The target is a Pseudomonas protein of the Tir chaperone (CesT) family, possibly a single domain of it, and the binder is a 65-residue helical minibinder.

Target sequence: MYDSAPRASGPAEEDFLFTFETHVLQKALPAFEEASRFARDRGLDCQVELLVDEDDHLQLCLFARLGGSQQPSFYRIVADTELQGLVHEQYATHGQHMRRLGADLDSLDGEVLDEQLAEFFQLAFGMHLDEPGHRRASGF

Starting binder: SDKELEKNAEKLIKIIENADLSTLKIIILVLKKNLKHMIKRGSKEKEQAEEFLKFAEEEYKKRTQ

The target's site combines a helical surface, including E14, D15, F18, E21, T22, L25, L29 and P30, with strands around L50, V52 and L58. All structures here are predicted, and the binding outcomes are calculated from them rather than measured. Every swap is in the binder and is compared with the current lead, initially the starting design.

## Step 1: I26L/F52Y

This pair is predicted to impair binding severely. Binder I26, on helix 2, originally rests against target L50 and L51, while F52, on helix 3, only grazes target Q26. The variant has no reliable docking arrangement from which to read new contacts.

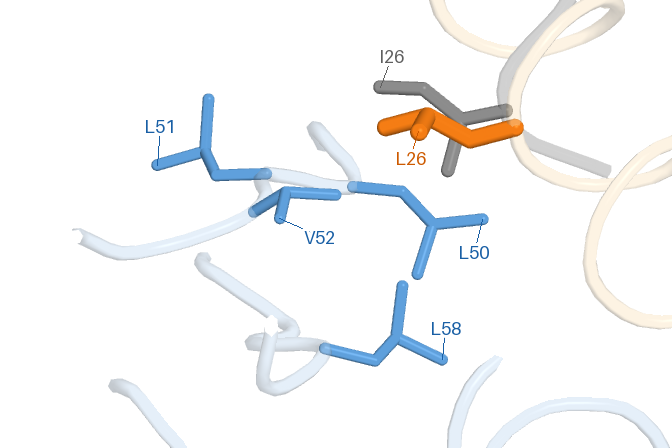
I26L near target L50, L51, V52 and L58, with the old side chain gray, the new one orange and target residues blue. Here and below, any dashes link polar atoms that lie close in one sampled model; only those that persist from model to model count as bonds in the text.

## Step 2: N8D/L31V/M38L/R41W

The modelled interaction gets much weaker. Binder positions 31 and 38 lose their hold on target L25 and F18, and D8 hardly reaches target Q26. Binder W41 meets target F18 but gives up arginine's salt bridge to target D15. Any of these losses could contribute.

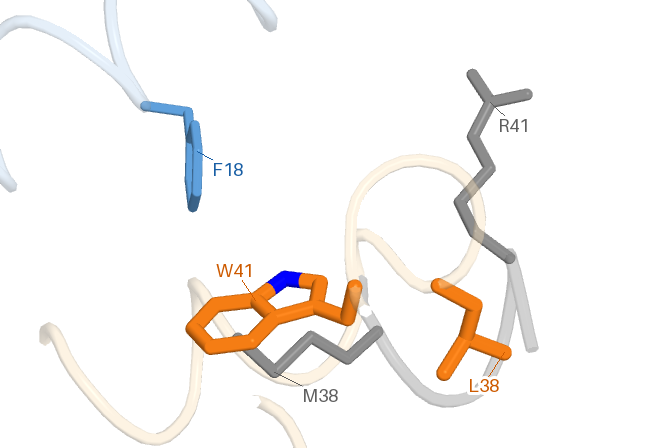
R41W and M38L near target F18, with the old binder overlaid on the new pose.

## Step 3: N34F

N34F alone brings a large predicted loss. Binder N34, midway along helix 2, touches target F18, and phenylalanine extends that contact to E21, T22 and L25. The extra contact does not help, perhaps because a nonpolar ring covers polar groups without offering hydrogen bonds.

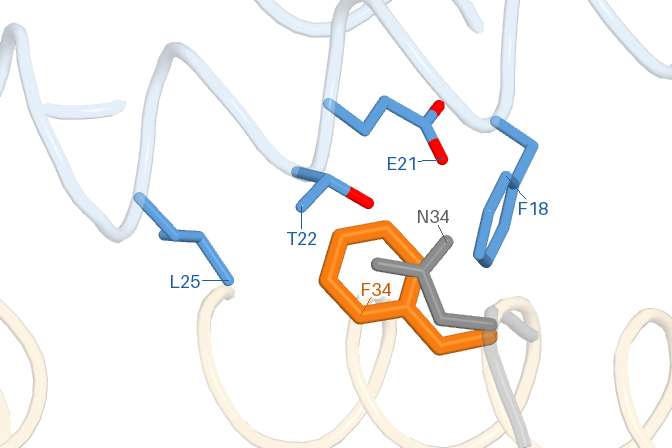
N34F beside target F18, E21, T22 and L25.

## Step 4: L5M/I26D/K40V/R41Q

This variant is expected to be a far weaker binder. It has no dependable pose. Binder L5 had no consistent contact, but the other swaps put a charge where I26 met target leucines and remove the positive partners of target E14 and D15.

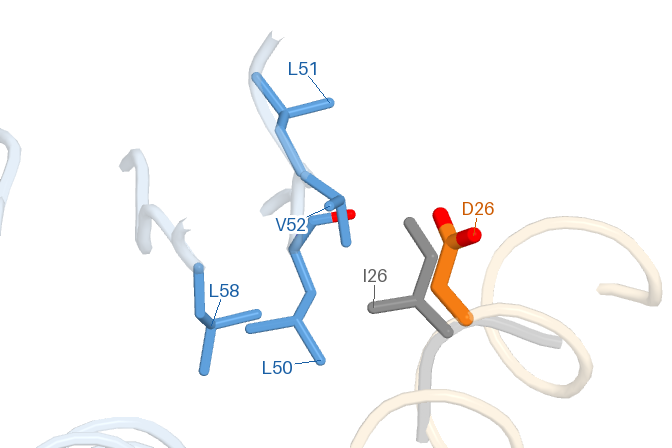
I26D near target L50, L51, V52 and L58.

## Step 5: I26L

On its own, I26L is computed to be unfavorable. Leucine keeps target L50 and L51 and adds V52, so lost contacts are not the explanation. Isoleucine's branching close to the backbone may fit this strand surface better.

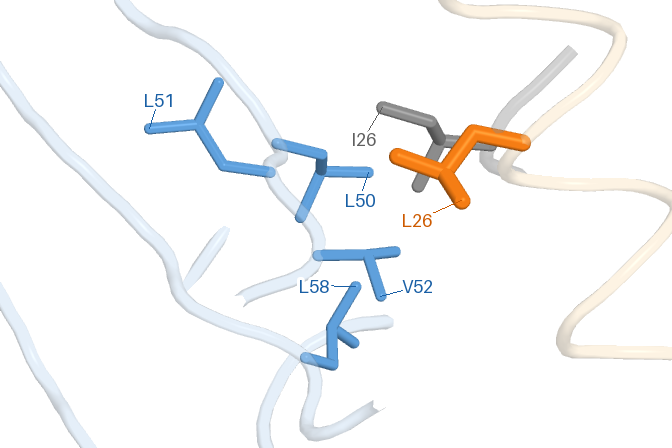
I26L against target L50, L51, V52 and L58.

## Step 6: K33L

K33L is predicted to improve binding and becomes the current lead. Binder position 33 trades its salt bridge with target E21 for packing against target V52, D56 and L58. The pose shifts too, and binder T23 gains a hydrogen bond to target E33. The benefit may come from this reseating as much as from the leucine's own contacts.

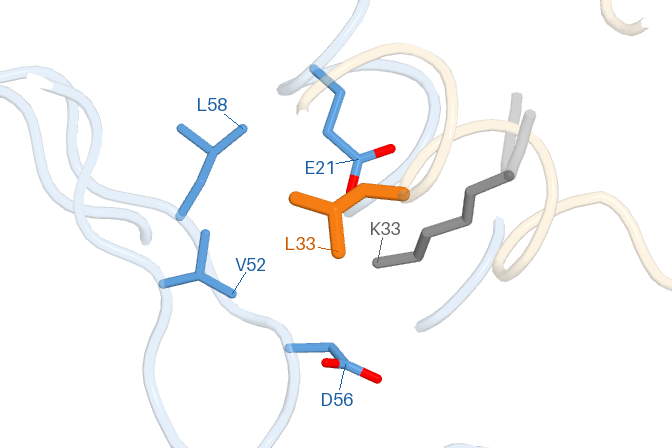
K33L with target E21, V52, D56 and L58.

## Step 7: L12F/L29Y/N34Q/M38L

The modelled interaction gets stronger, and all four swaps carry forward. Binder F12 reaches from helix 1 to target L25, where leucine had no stable contact. Binder Y29 leaves target L50 for V52 and hydrogen-bonds to D56.

In the previous lead, binder N34 already bonded to target E21. The longer Q34 bonds to target E21, T22 and the F18 backbone, while binder L38 keeps methionine's contact with F18. These pairings suit a mixed polar and greasy surface, but the pose also moves, and no single swap can take the credit.

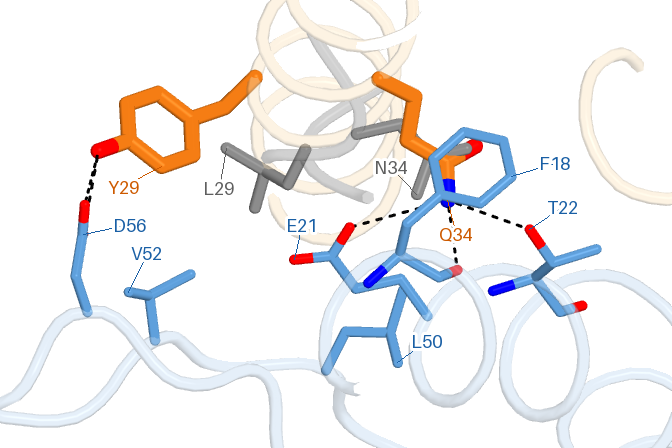
N34Q and L29Y among target F18, E21, T22, L50, V52 and D56.

## Step 8: N8Y/Y29M

Together these give a predicted loss. Binder Y8 sits more fully against target Q26, but M29 contacts target L50 instead of V52 and lacks the bond to D56. The pose shifts and binder Q34 loses its bond to target E21, so weakened polar anchoring is a plausible cause.

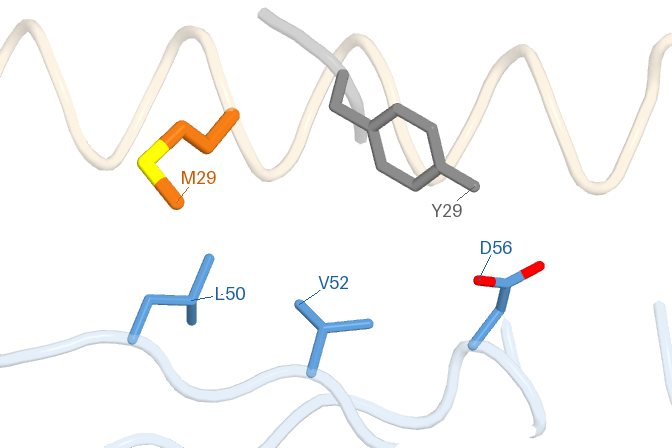
Y29M near target L50, V52 and D56.

## Step 9: I26V/Y29H

Predicted binding is essentially unchanged, and the lead stays. Binder V26 touches target L50 and L51, while H29 keeps the bond to target D56 without tyrosine's packing on V52. Branching at 26 and hydrogen bonding at 29 may be the features worth preserving, though the swaps could offset each other.

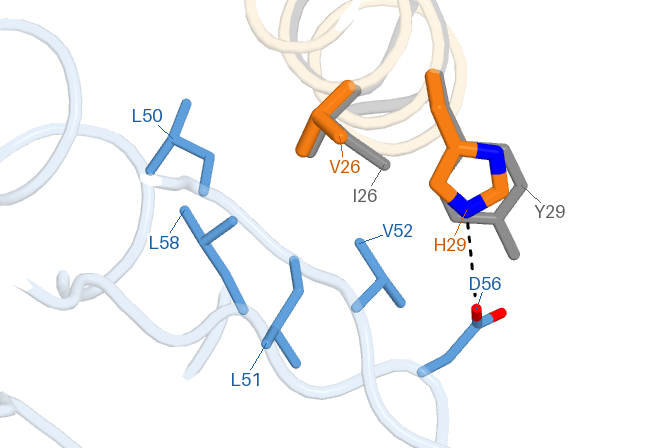
I26V and Y29H with target L50, L51, V52, D56 and L58.

## Step 10: F12R/I26Q/Y29L/R41Y

This set is computed to be strongly unfavorable. In a shifted pose, binder R12 leaves target L25 and bonds to T22, and Q26 bonds to the target L50 backbone. Binder L29 loses the bond to target D56, and Y41 loses arginine's links to target P11 and D15. The new hydrogen bonds apparently do not make up for the rest.

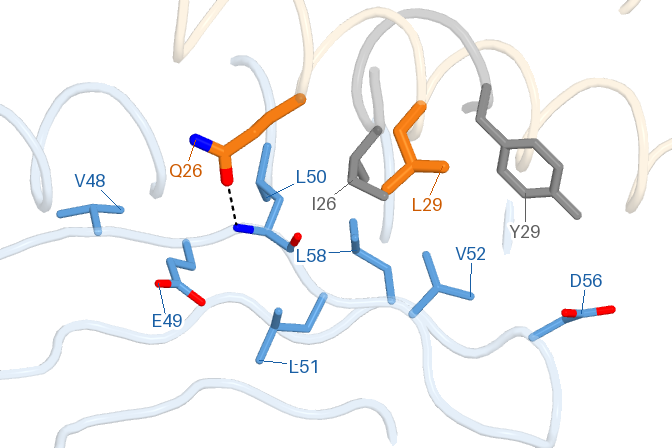
I26Q and Y29L beside target residues including E49, L50, V52 and D56.

## Step 11: I15V/V30I/L33E/Q34R

A large predicted loss follows. Binder V15 adds target L29 to its P30 contact, but I30 loses valine's packing on target L25 and L58. Binder R34 forms a salt bridge with target E21, while E33 finds no partner and may be repelled by this acidic region. Links to target E14 and D15 also drop out, so the cause stays unresolved.

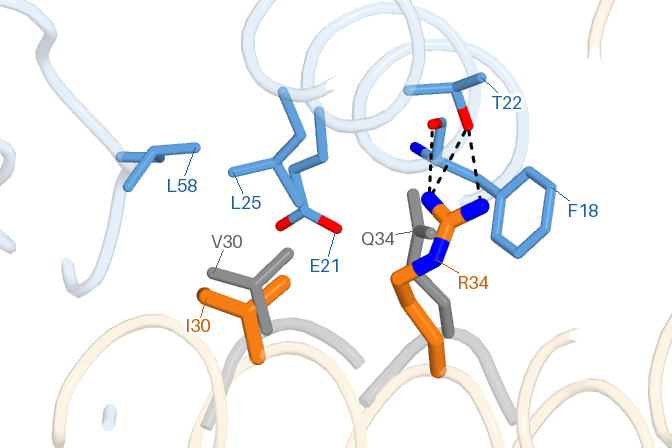
Q34R and V30I with target F18, E21, T22, L25 and L58.

## Step 12: I15F/L38E

The modelled interaction weakens sharply. Binder F15 moves from target P30 to L29 and E33. Binder E38 abandons target F18 and brushes the like-charged E14, while H37 loses both F18 and its bond to target D15. An acid seems ill-suited here, although the bulkier residue at 15 may contribute.

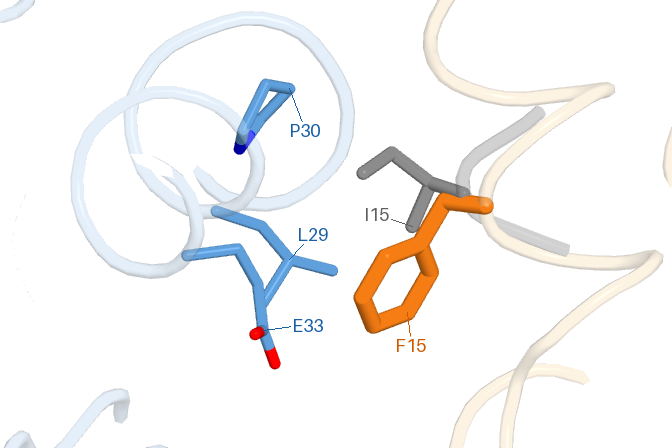
I15F near target L29, P30 and E33.

## Step 13: R41M

R41M makes little difference to predicted binding and is not kept. Binder R41 bonds to the target P11 backbone and forms a salt bridge with D15, which methionine only skims. Those links therefore look dispensable in this lead.

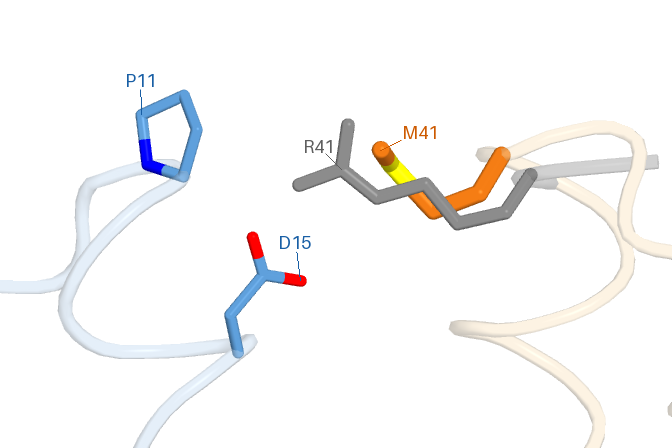
R41M beside target P11 and D15.

## Step 14: Q34L

This single swap is predicted to impair binding greatly. Leucine cannot make glutamine's hydrogen bonds to target E21, T22 and the F18 backbone, and no trustworthy pose emerges. As with N34F, the result suggests that binder position 34 needs a polar side chain.

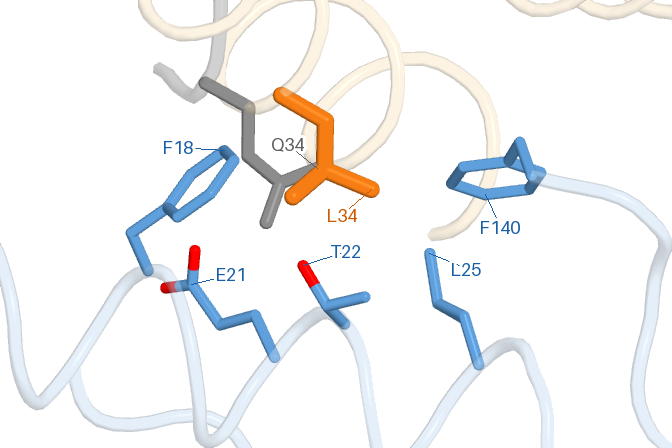
Q34L near target F18, E21, T22 and L25.

## Step 15: R41K

The lysine variant is expected to be a weaker binder. It keeps the salt bridge to target D15 but loses the P11 bond, and binder K40 loses its bridge to target E14. Since methionine was tolerated, disturbing K40 may matter more, but the contacts do not settle it.

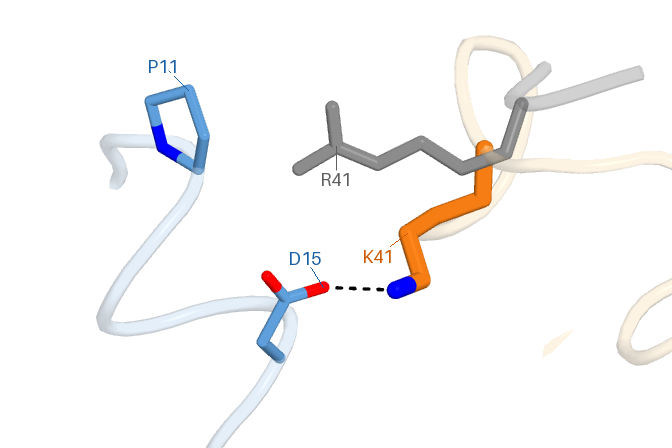
R41K beside target P11 and D15.

## Step 16: I15T/L33K

This pair gives a predicted gain and becomes the current lead. Binder T15 contacts target L29 rather than P30, which binder K11 now touches. Binder L33 had been barely reaching target D56, whereas K33 forms salt bridges with both E21 and D56 and bonds to the D56 backbone.

Lysine had only E21 as a partner in the starting design, so the intervening changes may have positioned it better. Its contribution cannot be separated from that of I15T.

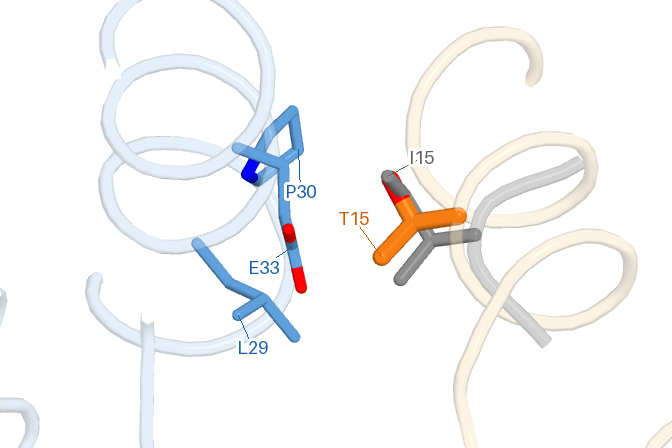
I15T near target L29, P30 and E33.

## What the target wants

The best design comes from step 16 and is predicted to bind far better than the start, with a confidently modelled interface. Its net changes are L12F/I15T/L29Y/N34Q/M38L.

Final binder: SDKELEKNAEKFIKTIENADLSTLKIIIYVLKKQLKHLIKRGSKEKEQAEEFLKFAEEEYKKRTQ

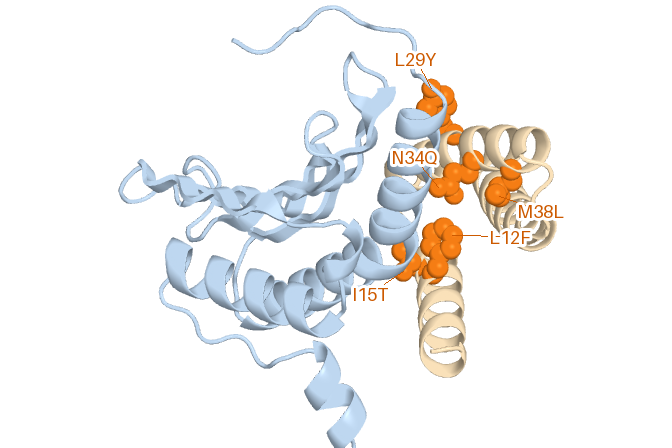
The final complex, with the target pale blue, the binder pale orange and side chains that differ from the start as orange spheres.

The predictions favor an interface carried by binder helix 2. The clearest preference is for a polar side chain at 34, with glutamine bonding to target E21, T22 and the F18 backbone. At 26 they favor isoleucine, or possibly valine, against target L50.

Evidence from combined swaps supports a hydrogen-bonding ring at binder 29 for target D56, valine at 30 against target L25 and L58, and a nonpolar residue at 38 on target F18. Lysine at 33 suits the final pose, between target E21 and D56. Binder H37 and K40 engage target D15 and E14, while arginine at 41 looks optional. From helix 1, F12 and T15 cover target L25 and L29.

The predictions argue against phenylalanine or leucine at binder 34, leucine at 26 and lysine at 41. Less directly, they discourage polar residues at 26 and acids at 33 or 38 beside this already acidic surface.